The target is a YkgJ family cysteine cluster protein from Desulfotignum.

Target sequence: MQDQTPPDTDALSAYFFQIADAAQKETRNSSGTLFPMITQVTDAAARVLVSVALTCESPAPDCASGCSFCCHSRIHVTPLEAILLSAHIQACFTPDEQRHLKTRIRDNLAHTRGQSLAQRVAIKDQTPCIFLDHHACMVYDQRPFICRTWNSLDRRDCEAAFVSGNHDAEIPCLSAPNYVYTLARDVVQSVCTRMHLETGRVELVTAMDLCLALTDAADTFARGETIFKQAMFATGFTAGKA

Starting minibinder sequence: TLKEVFEEMGNIEIDDDDSDEEKKKKKKKKKKLWKKAEKMLEEVIKKLRKRFYEKKDKEKVKIFQ

Predicted complex (target, then binder):
């Protein structure tokens, strides 16, 4: 086979597949057993990025928990990521936090349902991420891959872009996190495809609404049922791109 | 290639019916292959470091999409 993919991409993909395969052997035969797979691939991606940064003089990112300006973007995720978040909410959010989240979901969808991308960007001030609470992400440790790809070099650039109202503002970011985390996402999606599980690019808020309406979204997903048709973008992910 | 090393590791099937000696031999072979894979992964990390550090590789990102 004549593959035009750069050799480091093939090798890194193979590493992430090995991590995914090993995790699945531990979790065979239990519903929701895909969580170790995606968690370990995500952790492996993070370790690669630490290793790249540890031994070179690269610019340090300025992104941290408590910085929230890119949390006003439309968030797209994989089905398994939405399932992971729903399981985390059920296990770790109090009943009051869950009610508050459902209110945020309802309020967001009231603004965004049926809106084009251009219309959505025009109302970004009114549509913060449903997980944004007092300028911090309630699920920071469980962030979807796309949220991990944004690594600004200076949070003041993010703030200026938000305050300006310029929805076309471009912010200098590290390329390596985007490269590594989108590759990890693509591996996870490939694993799901191999297992005949729902895949695709879904809008986060609509996806969470669908998950939280089910008694056990993780079990439903693990059986190979489709949940996310109403949240699905017409176009899927482009390989290697956020 | 690293893919080929991992494929070779996957082809080593440790069966419950294997003798204790066979299981030990297979585990040792997998460990040797994993060490080889770790060295190859270190080379991948060096290539990534060169790609992103030496090029000072940054991108402009639209943060409202």
């Amino acid at each position: 086979m004549q593959d035009q993919t750069p050799p480091d991409t093939d090798a890194l993909s193979a590493y992430f597949f090995q991590i995914a395969d090993a995790a699945q052997k531990e979790t065979r035969n239990s519903s929701g057993t895909l969580f170790p797979m995606i968690t370990q691939v995500t952790d492996a991606a993070a370790r690669v990025l630490v290793s790249v940064a540890l031994t070179c003089e690269s610019p340090a990112p300025d992104c941290a928990s408590g910085c929230s300006f890119c949390c006003h973007s439309r968030i797209h995720v994989t089905p398994l990521e939405a399932i992971l978040l729903s399981a985390h909410i059920q296990a770790c959010f109090t009943p009051d936090e869950q009610r508050h989240l459902k209110t945020r979901i309802r309020d967001n969808l009231a603004h965004t349902r049926g809106q084009s991308l251009a219309q959505r960007v025009a109302i970004k001030d009114q549509t913060p991420c449903i997980f944004l609470d007092h300028h911090a992400c309630m699920v920071y440790d469980q962030r979807p891959f796309i949220c991990r790809t944004w690594n600004s070099l200076d949070r003041r650039d993010c703030e200026a872009a938000f305050v300006s109202g310029n929805h076309d503002a471009e912010i200098p970011c590290l390329s390596a996190p985007n490269y590594v985390y989108t590759l990890a996402r693509d591996v996870v999606q490939s694993v799901c495809t191999r297992m005949h599980l729902e895949t695709g690019r879904v809008e986060l808020v609509t996806a969470m609404d669908l998950c939280l309406a089910l008694t056990d979204a993780a079990d439903t997903f693990a059986r190979g049922e489709t949940i996310f048709k109403q949240a699905m973008f017409a176009t899927g992910f482009t390989a290697g791109k956020a | 290639t690293l893919k080929e090393v991992f494929e070779e590791m996957g082809n080593i099937e440790i069966d419950d019916d294997d003798s204790d000696e066979e299981k030990k031999k297979k585990k040792k072979k997998k460990k040797k292959l994993w060490k080889k894979a770790e060295k190859m992964l270190e080379e991948v990390i060096k290539k990534l470091r060169k790609r992103f550090y030496e090029k000072k590789d940054k991108e402009k990102v639209k943060i409202f999409q």

Every structure and every effect on binding described here is a computed prediction, not a measurement.

## Variant 1: position 53

Consider Y to H at position 53, in the binder's second helix, where the tyrosine rests against the target's C56. The edit tends to leave predicted binding alone, so the starting design remains the incumbent, the best design so far.

H53 only grazes C56, while the binder's tail gains some contacts and loses others. Close packing here appears dispensable in this pose.

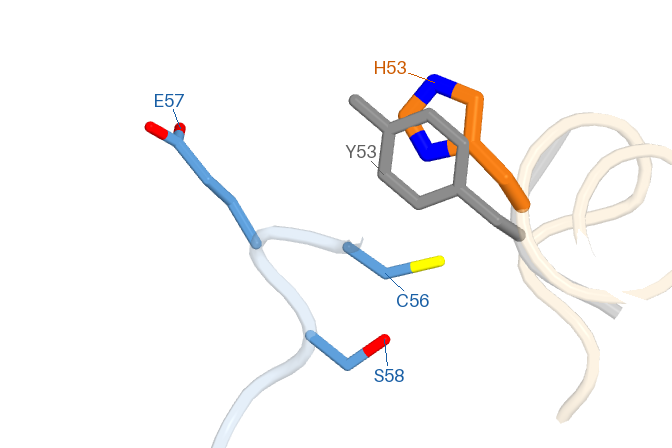
Y to H at binder position 53 near the target's C56, E57 and S58, with the old side chain gray, the new one orange and target residues blue. In every panel, a dashed line is a polar contact in that particular model; the description keeps to bonds found in a majority of the models.

## Variant 2: positions 49, 57 and 60

Consider R to K at position 49, D to T at 57 and K to M at 60. In the incumbent, R49 lies against the target's V52 and T55, D57 brushes its S175, and K60 meets its E170. Predicted affinity falls sharply, and the edits are dropped.

The variant has no reliable placement on the target, so there are no new contacts to read. Any of the edits could be responsible.

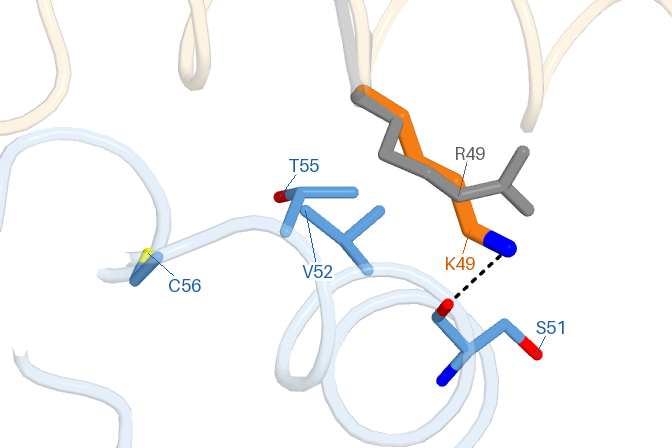
R to K at binder position 49, with the target's S51, V52, T55 and C56.

## Variant 3: position 51

R to Y at position 51 replaces a second-helix residue that makes no lasting contact with the target. With this edit, the binder is expected to bind more strongly, and the variant becomes the incumbent.

Y51 lies along the target's T5, P6 and P7 and hydrogen bonds to the backbone of its Q4. The binder's L48 now reaches P7 too. Prolines offer good surfaces for an aromatic ring, so tyrosine probably helps by pairing that packing with a polar anchor.

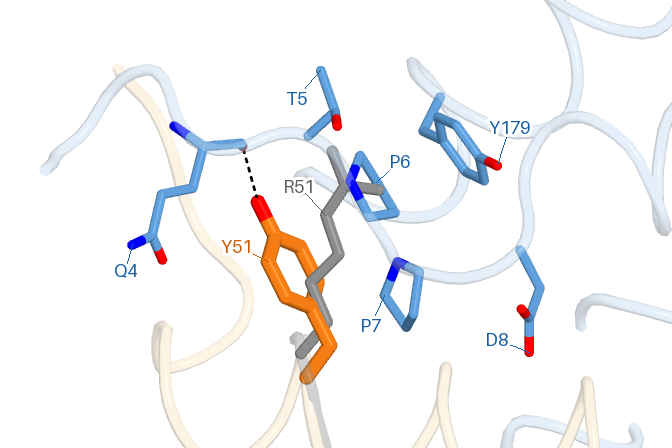
R to Y at binder position 51, with the target's Q4 through D8 and Y179.

## Variant 4: position 63

Consider I to R at position 63, in the binder's short strand. The isoleucine touches the target's I171, and its backbone hydrogen bonds to the target's S73. The edit makes little difference to computed binding, and the incumbent stays.

R63 keeps the backbone bond and settles against the target's C70 and W150. Arginine's long carbon stem can cover nonpolar surface, which may explain the even trade.

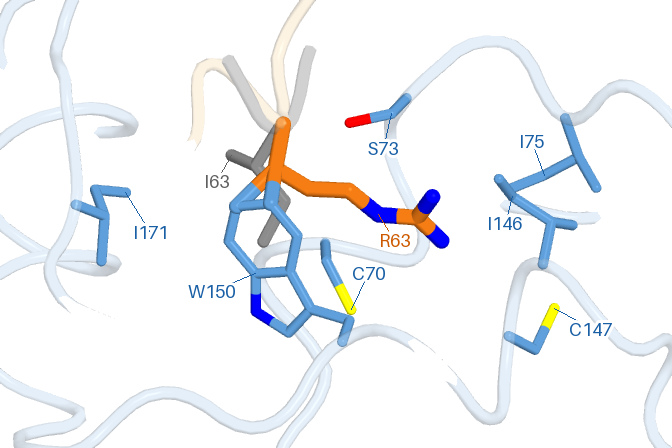
I to R at binder position 63, with target residues including C70, S73, W150 and I171.

## Variant 5: position 6

Consider F to I at position 6, in the binder's first helix, where the ring sits against the target's A14, Y15 and Q18. Relative to the incumbent, predicted affinity is lowered, and F6 is kept.

I6 touches the same residues, so the contacts alone do not explain the loss. A broad, flat ring may cover this helical face better than a smaller, branched side chain.

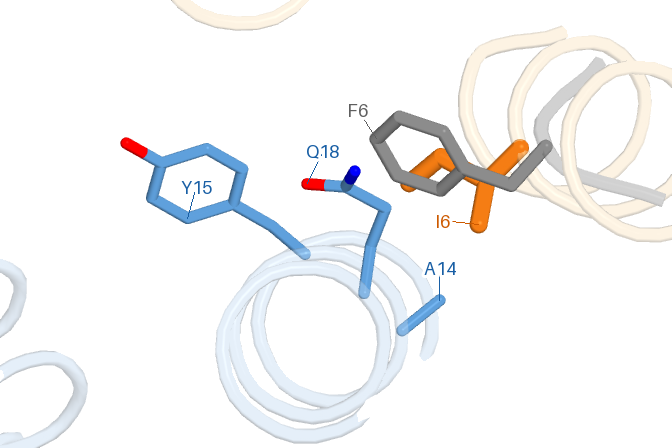
F to I at binder position 6, with the target's A14, Y15 and Q18.

## Variant 6: positions 47, 61 and 63

This variant combines K to R at position 47, V to E at 61 and I to R at 63. K47 touches the target's P7 and forms a salt bridge with its D8. V61 touches the target's C173 and pairs backbones with its I171, while I63 contacts I171 and S73. The edited binder is expected to bind about as strongly as the incumbent, which stays.

R47 preserves the salt bridge. E61 keeps the backbone pairing and hydrogen bonds to the target's W150, and R63 adds contacts with its C70, W150 and N151. The binder's D57 and E59 each lose a hydrogen bond, so gains and losses may cancel.

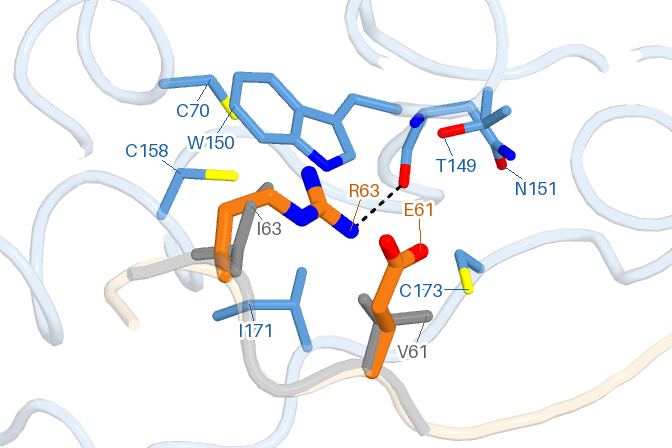
I to R at binder position 63 and V to E at 61, with target residues including C70, W150, N151 and I171.

## Variant 7: positions 47, 58 and 62

Consider K to R at position 47, K to G at 58 and K to R at 62. K47 pairs with the target's D8, K58 leans on its L153, and K62 forms a salt bridge with its D168 while touching E170. Together the edits tend to leave modelled binding unchanged, and none is carried forward.

R47 still pairs with D8, and R62 moves its salt bridge to E170. G58 makes only faint contact, and the binder's D57 loses hydrogen bonds to the target's S175 and A176. Arginine plausibly substitutes for lysine because both suit acidic neighbors.

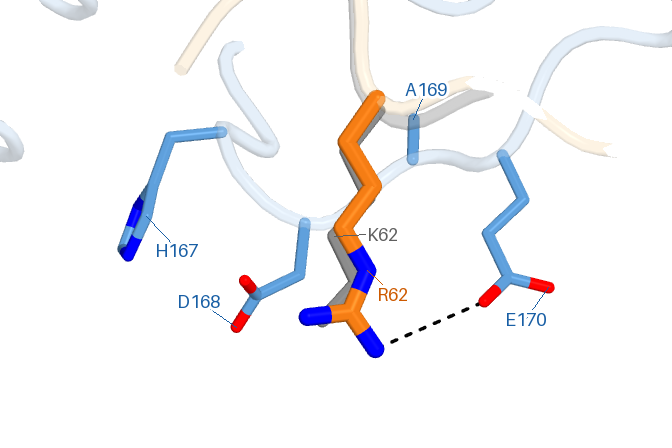
K to R at binder position 62, with the target's H167, D168, A169 and E170.

## Variant 8: positions 41, 57 and 64

Consider L to E at position 41, D to G at 57 and F to H at 64. L41 rests on the target's Y15, D57 hydrogen bonds to its S175 and A176, and F64 nestles among its S73, V121, K124 and A161. Predicted affinity drops far below that of the incumbent, which is retained.

No dependable bound arrangement emerges. Putting a charge where leucine met an aromatic ring could be costly, but the other edits also change interface chemistry, and their effects cannot be separated.

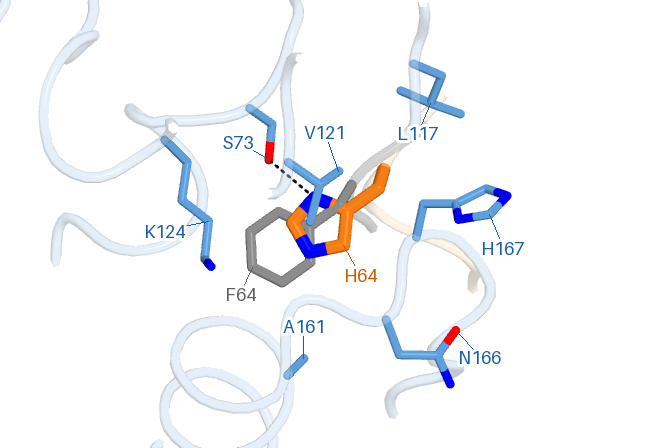
F to H at binder position 64, with target residues including S73, V121, K124 and A161.

## Variant 9: position 2

L to E at position 2 changes a first-helix residue that sits against the target's A11. So edited, the binder is expected to bind much less strongly, and L2 stays.

E2 gives up the A11 contact and lies near the target's D8. Lost nonpolar packing and repulsion between negative charges are the likely causes.

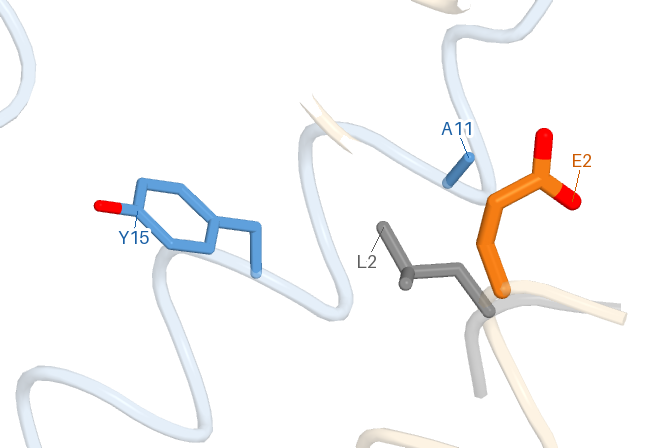
L to E at binder position 2, with the target's A11 and Y15.

## Variant 10: positions 2, 58 and 61

Consider L to M at position 2, K to G at 58 and V to K at 61. L2 contacts the target's A11, K58 its L153, and V61 its C173 and the backbone of I171. The combination has little effect on predicted binding, so the incumbent holds.

M2 covers A11 and reaches the target's Y15, consistent with a preference for nonpolar side chains here. G58 scarcely meets the target. K61 keeps the backbone pairing and hydrogen bonds to the target's T149 and N178. Position 61 has now accepted either charge, suggesting that its side chain is not decisive.

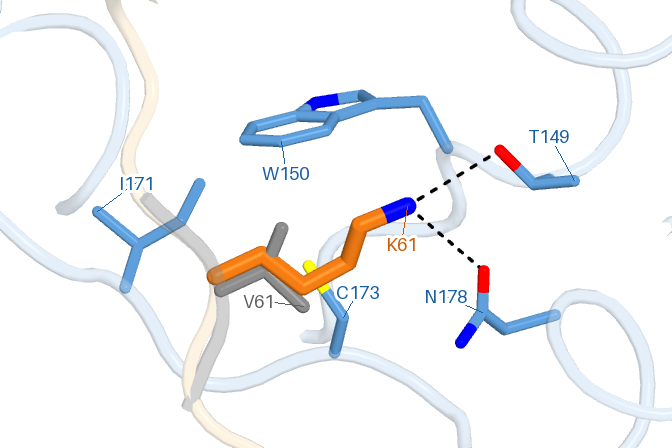
V to K at binder position 61, with the target's T149, W150, I171, C173 and N178.

## Variant 11: positions 6, 47 and 63

Consider F to Y at position 6, K to R at 47 and I to R at 63. F6 lies against the target's A14, Y15 and Q18, K47 against its P7 and D8, and I63 against its I171 and S73. Computed affinity is raised, and all three edits pass into the new incumbent.

Y6 retains the old ring's contacts, R47 the D8 salt bridge, and R63 the S73 bond, now alongside packing on the target's C70 and W150. Both arginines appeared earlier without a gain, which hints at the tyrosine. However, Y6 is never tested alone and shows no new contact, so the credit belongs to the combination.

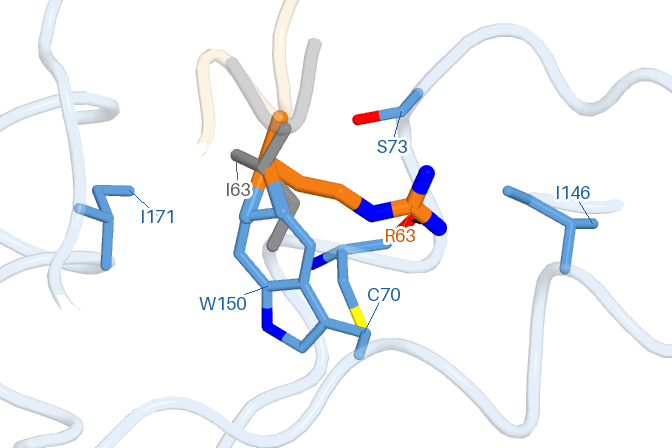
I to R at binder position 63, with the target's C70, S73, I146, W150 and I171.

## Variant 12: position 62

K to R at position 62 alters a strand residue that touches the target's D168 and E170. The edited binder is predicted to bind about as strongly as before, and K62 is kept.

R62 hydrogen bonds to the target's T149, lies against its W150 and C173, and takes over the I171 backbone pairing from the binder's V61. The strand appears to slide by one residue, exchanging one workable arrangement for another.

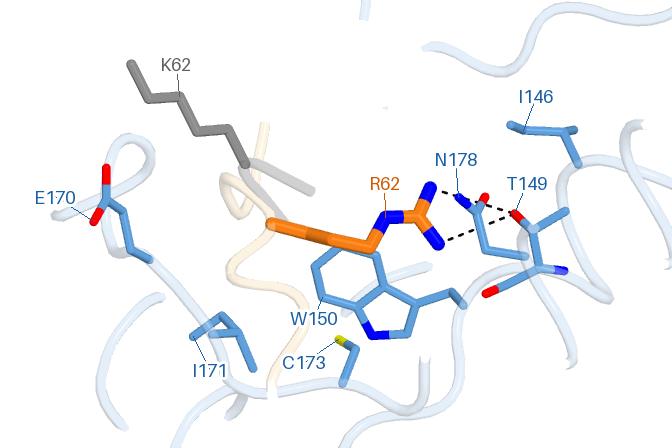
K to R at binder position 62, with target residues including T149, W150, I171 and C173.

## Variant 13: positions 6, 45 and 49

Consider Y to A at position 6, I to L at 45 and R to Y at 49. Y6 covers the target's A14, Y15 and Q18, I45 touches its S51, and R49 bonds to the S51 backbone while lying against V52. These edits greatly worsen predicted binding and are discarded.

The modelled complex is too uncertain to interpret. Losing the ring at position 6 fits the earlier isoleucine result, but both variants that replace R49 also fare very poorly. Neither position can be singled out.

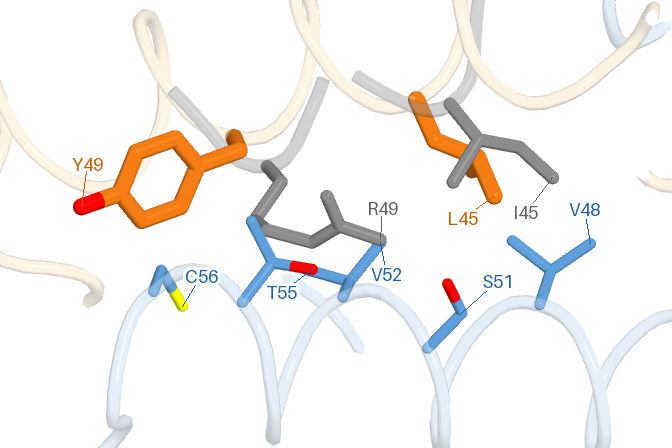
R to Y at binder position 49 and I to L at 45, with the target's V48, S51, V52, T55 and C56.

## Variant 14: position 61

Consider V to E at position 61, where valine touches the target's W150 and C173 and pairs backbones with its I171. Predicted affinity is neither clearly raised nor lowered, and the incumbent stays.

E61 merely skims the target's E170, and the binder's D57, K58 and E59 each lose an interaction. The contacts do not explain why this costs so little, though the tail may have several comparable ways to sit.

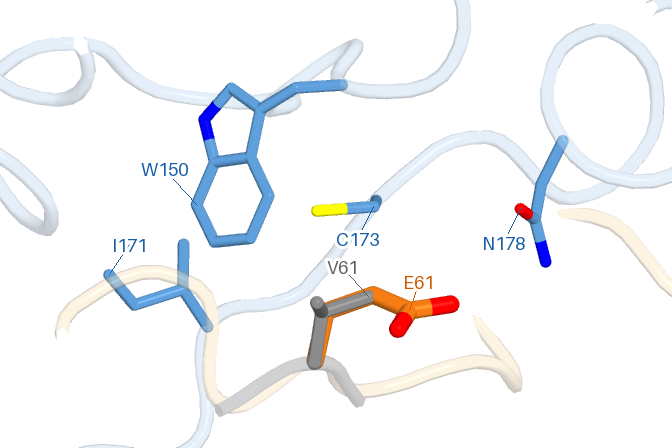
V to E at binder position 61, with the target's W150, I171, C173 and N178.

## Variant 15: positions 10, 60 and 64

This variant brings G to N at position 10, K to T at 60 and F to K at 64. G10, in the first helix, has no consistent target contact. K60 touches the target's E170, and F64 sits among its F69, K124, A161, F162, H167 and I171. The edited binder is expected to bind more strongly and becomes the incumbent.

The pose shifts. N10 hydrogen bonds to the target's Q18. T60 meets the target's L153 and C173 and bonds through its backbone to S175, while K64 forms a salt bridge with the target's D168. The strand appears to slide by two residues: R63 now pairs with the target's I171, and Q65 takes the site beside C70 and W150. The gain may come from this rearrangement, and no edit can claim it alone.

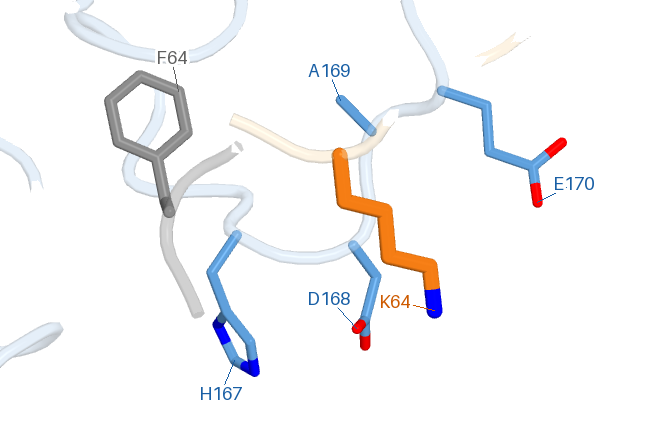
F to K at binder position 64, with the old binder laid onto the new pose and the target's H167, D168, A169 and E170 drawn.

## What the predictions favor

Variant 15 is the best design overall, with a confidently modelled interface and predicted binding far better than the start. Its new residues are Y6, N10, R47, Y51, T60, R63 and K64.

Final sequence: TLKEVYEEMNNIEIDDDDSDEEKKKKKKKKKKLWKKAEKMLEEVIKRLRKYFYEKKDKETVKRKQ

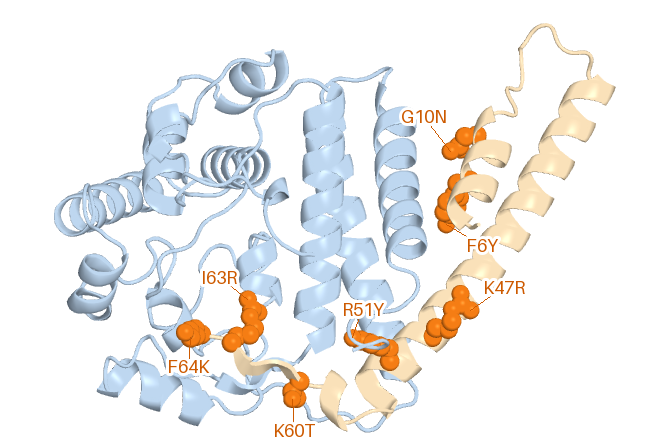
The whole final complex, with the target pale blue, the binder pale orange and side chains that differ from the start as orange spheres.

Against the target's helix from A11 to Q18, the predictions favor a nonpolar residue at binder position 2 and an aromatic ring at 6, accompanied by L41 and the hydrogen-bonding N10. On the second helix, they favor tyrosine at 51 against the target's Q4 to P7, the only gain traced to a single edit. Lysine or arginine at 47 complements the target's D8. The binder's I45, L48, R49, F52 and Y53 cover the surface around the target's V52, A176 and Y179, though histidine is tolerated at 53.

The tail is more adaptable. The favored arrangement pairs the backbones of binder positions 61 and 63 with the target's C173 and I171. It places threonine at 60, a long side chain at 63 against the target's W150, and a positive charge at 64 beside its D168.

The predictions argue against an acidic residue at position 2 and a smaller, nonaromatic one at 6. They also suggest caution in replacing L41, I45, R49 or D57, although that evidence comes only from combined edits.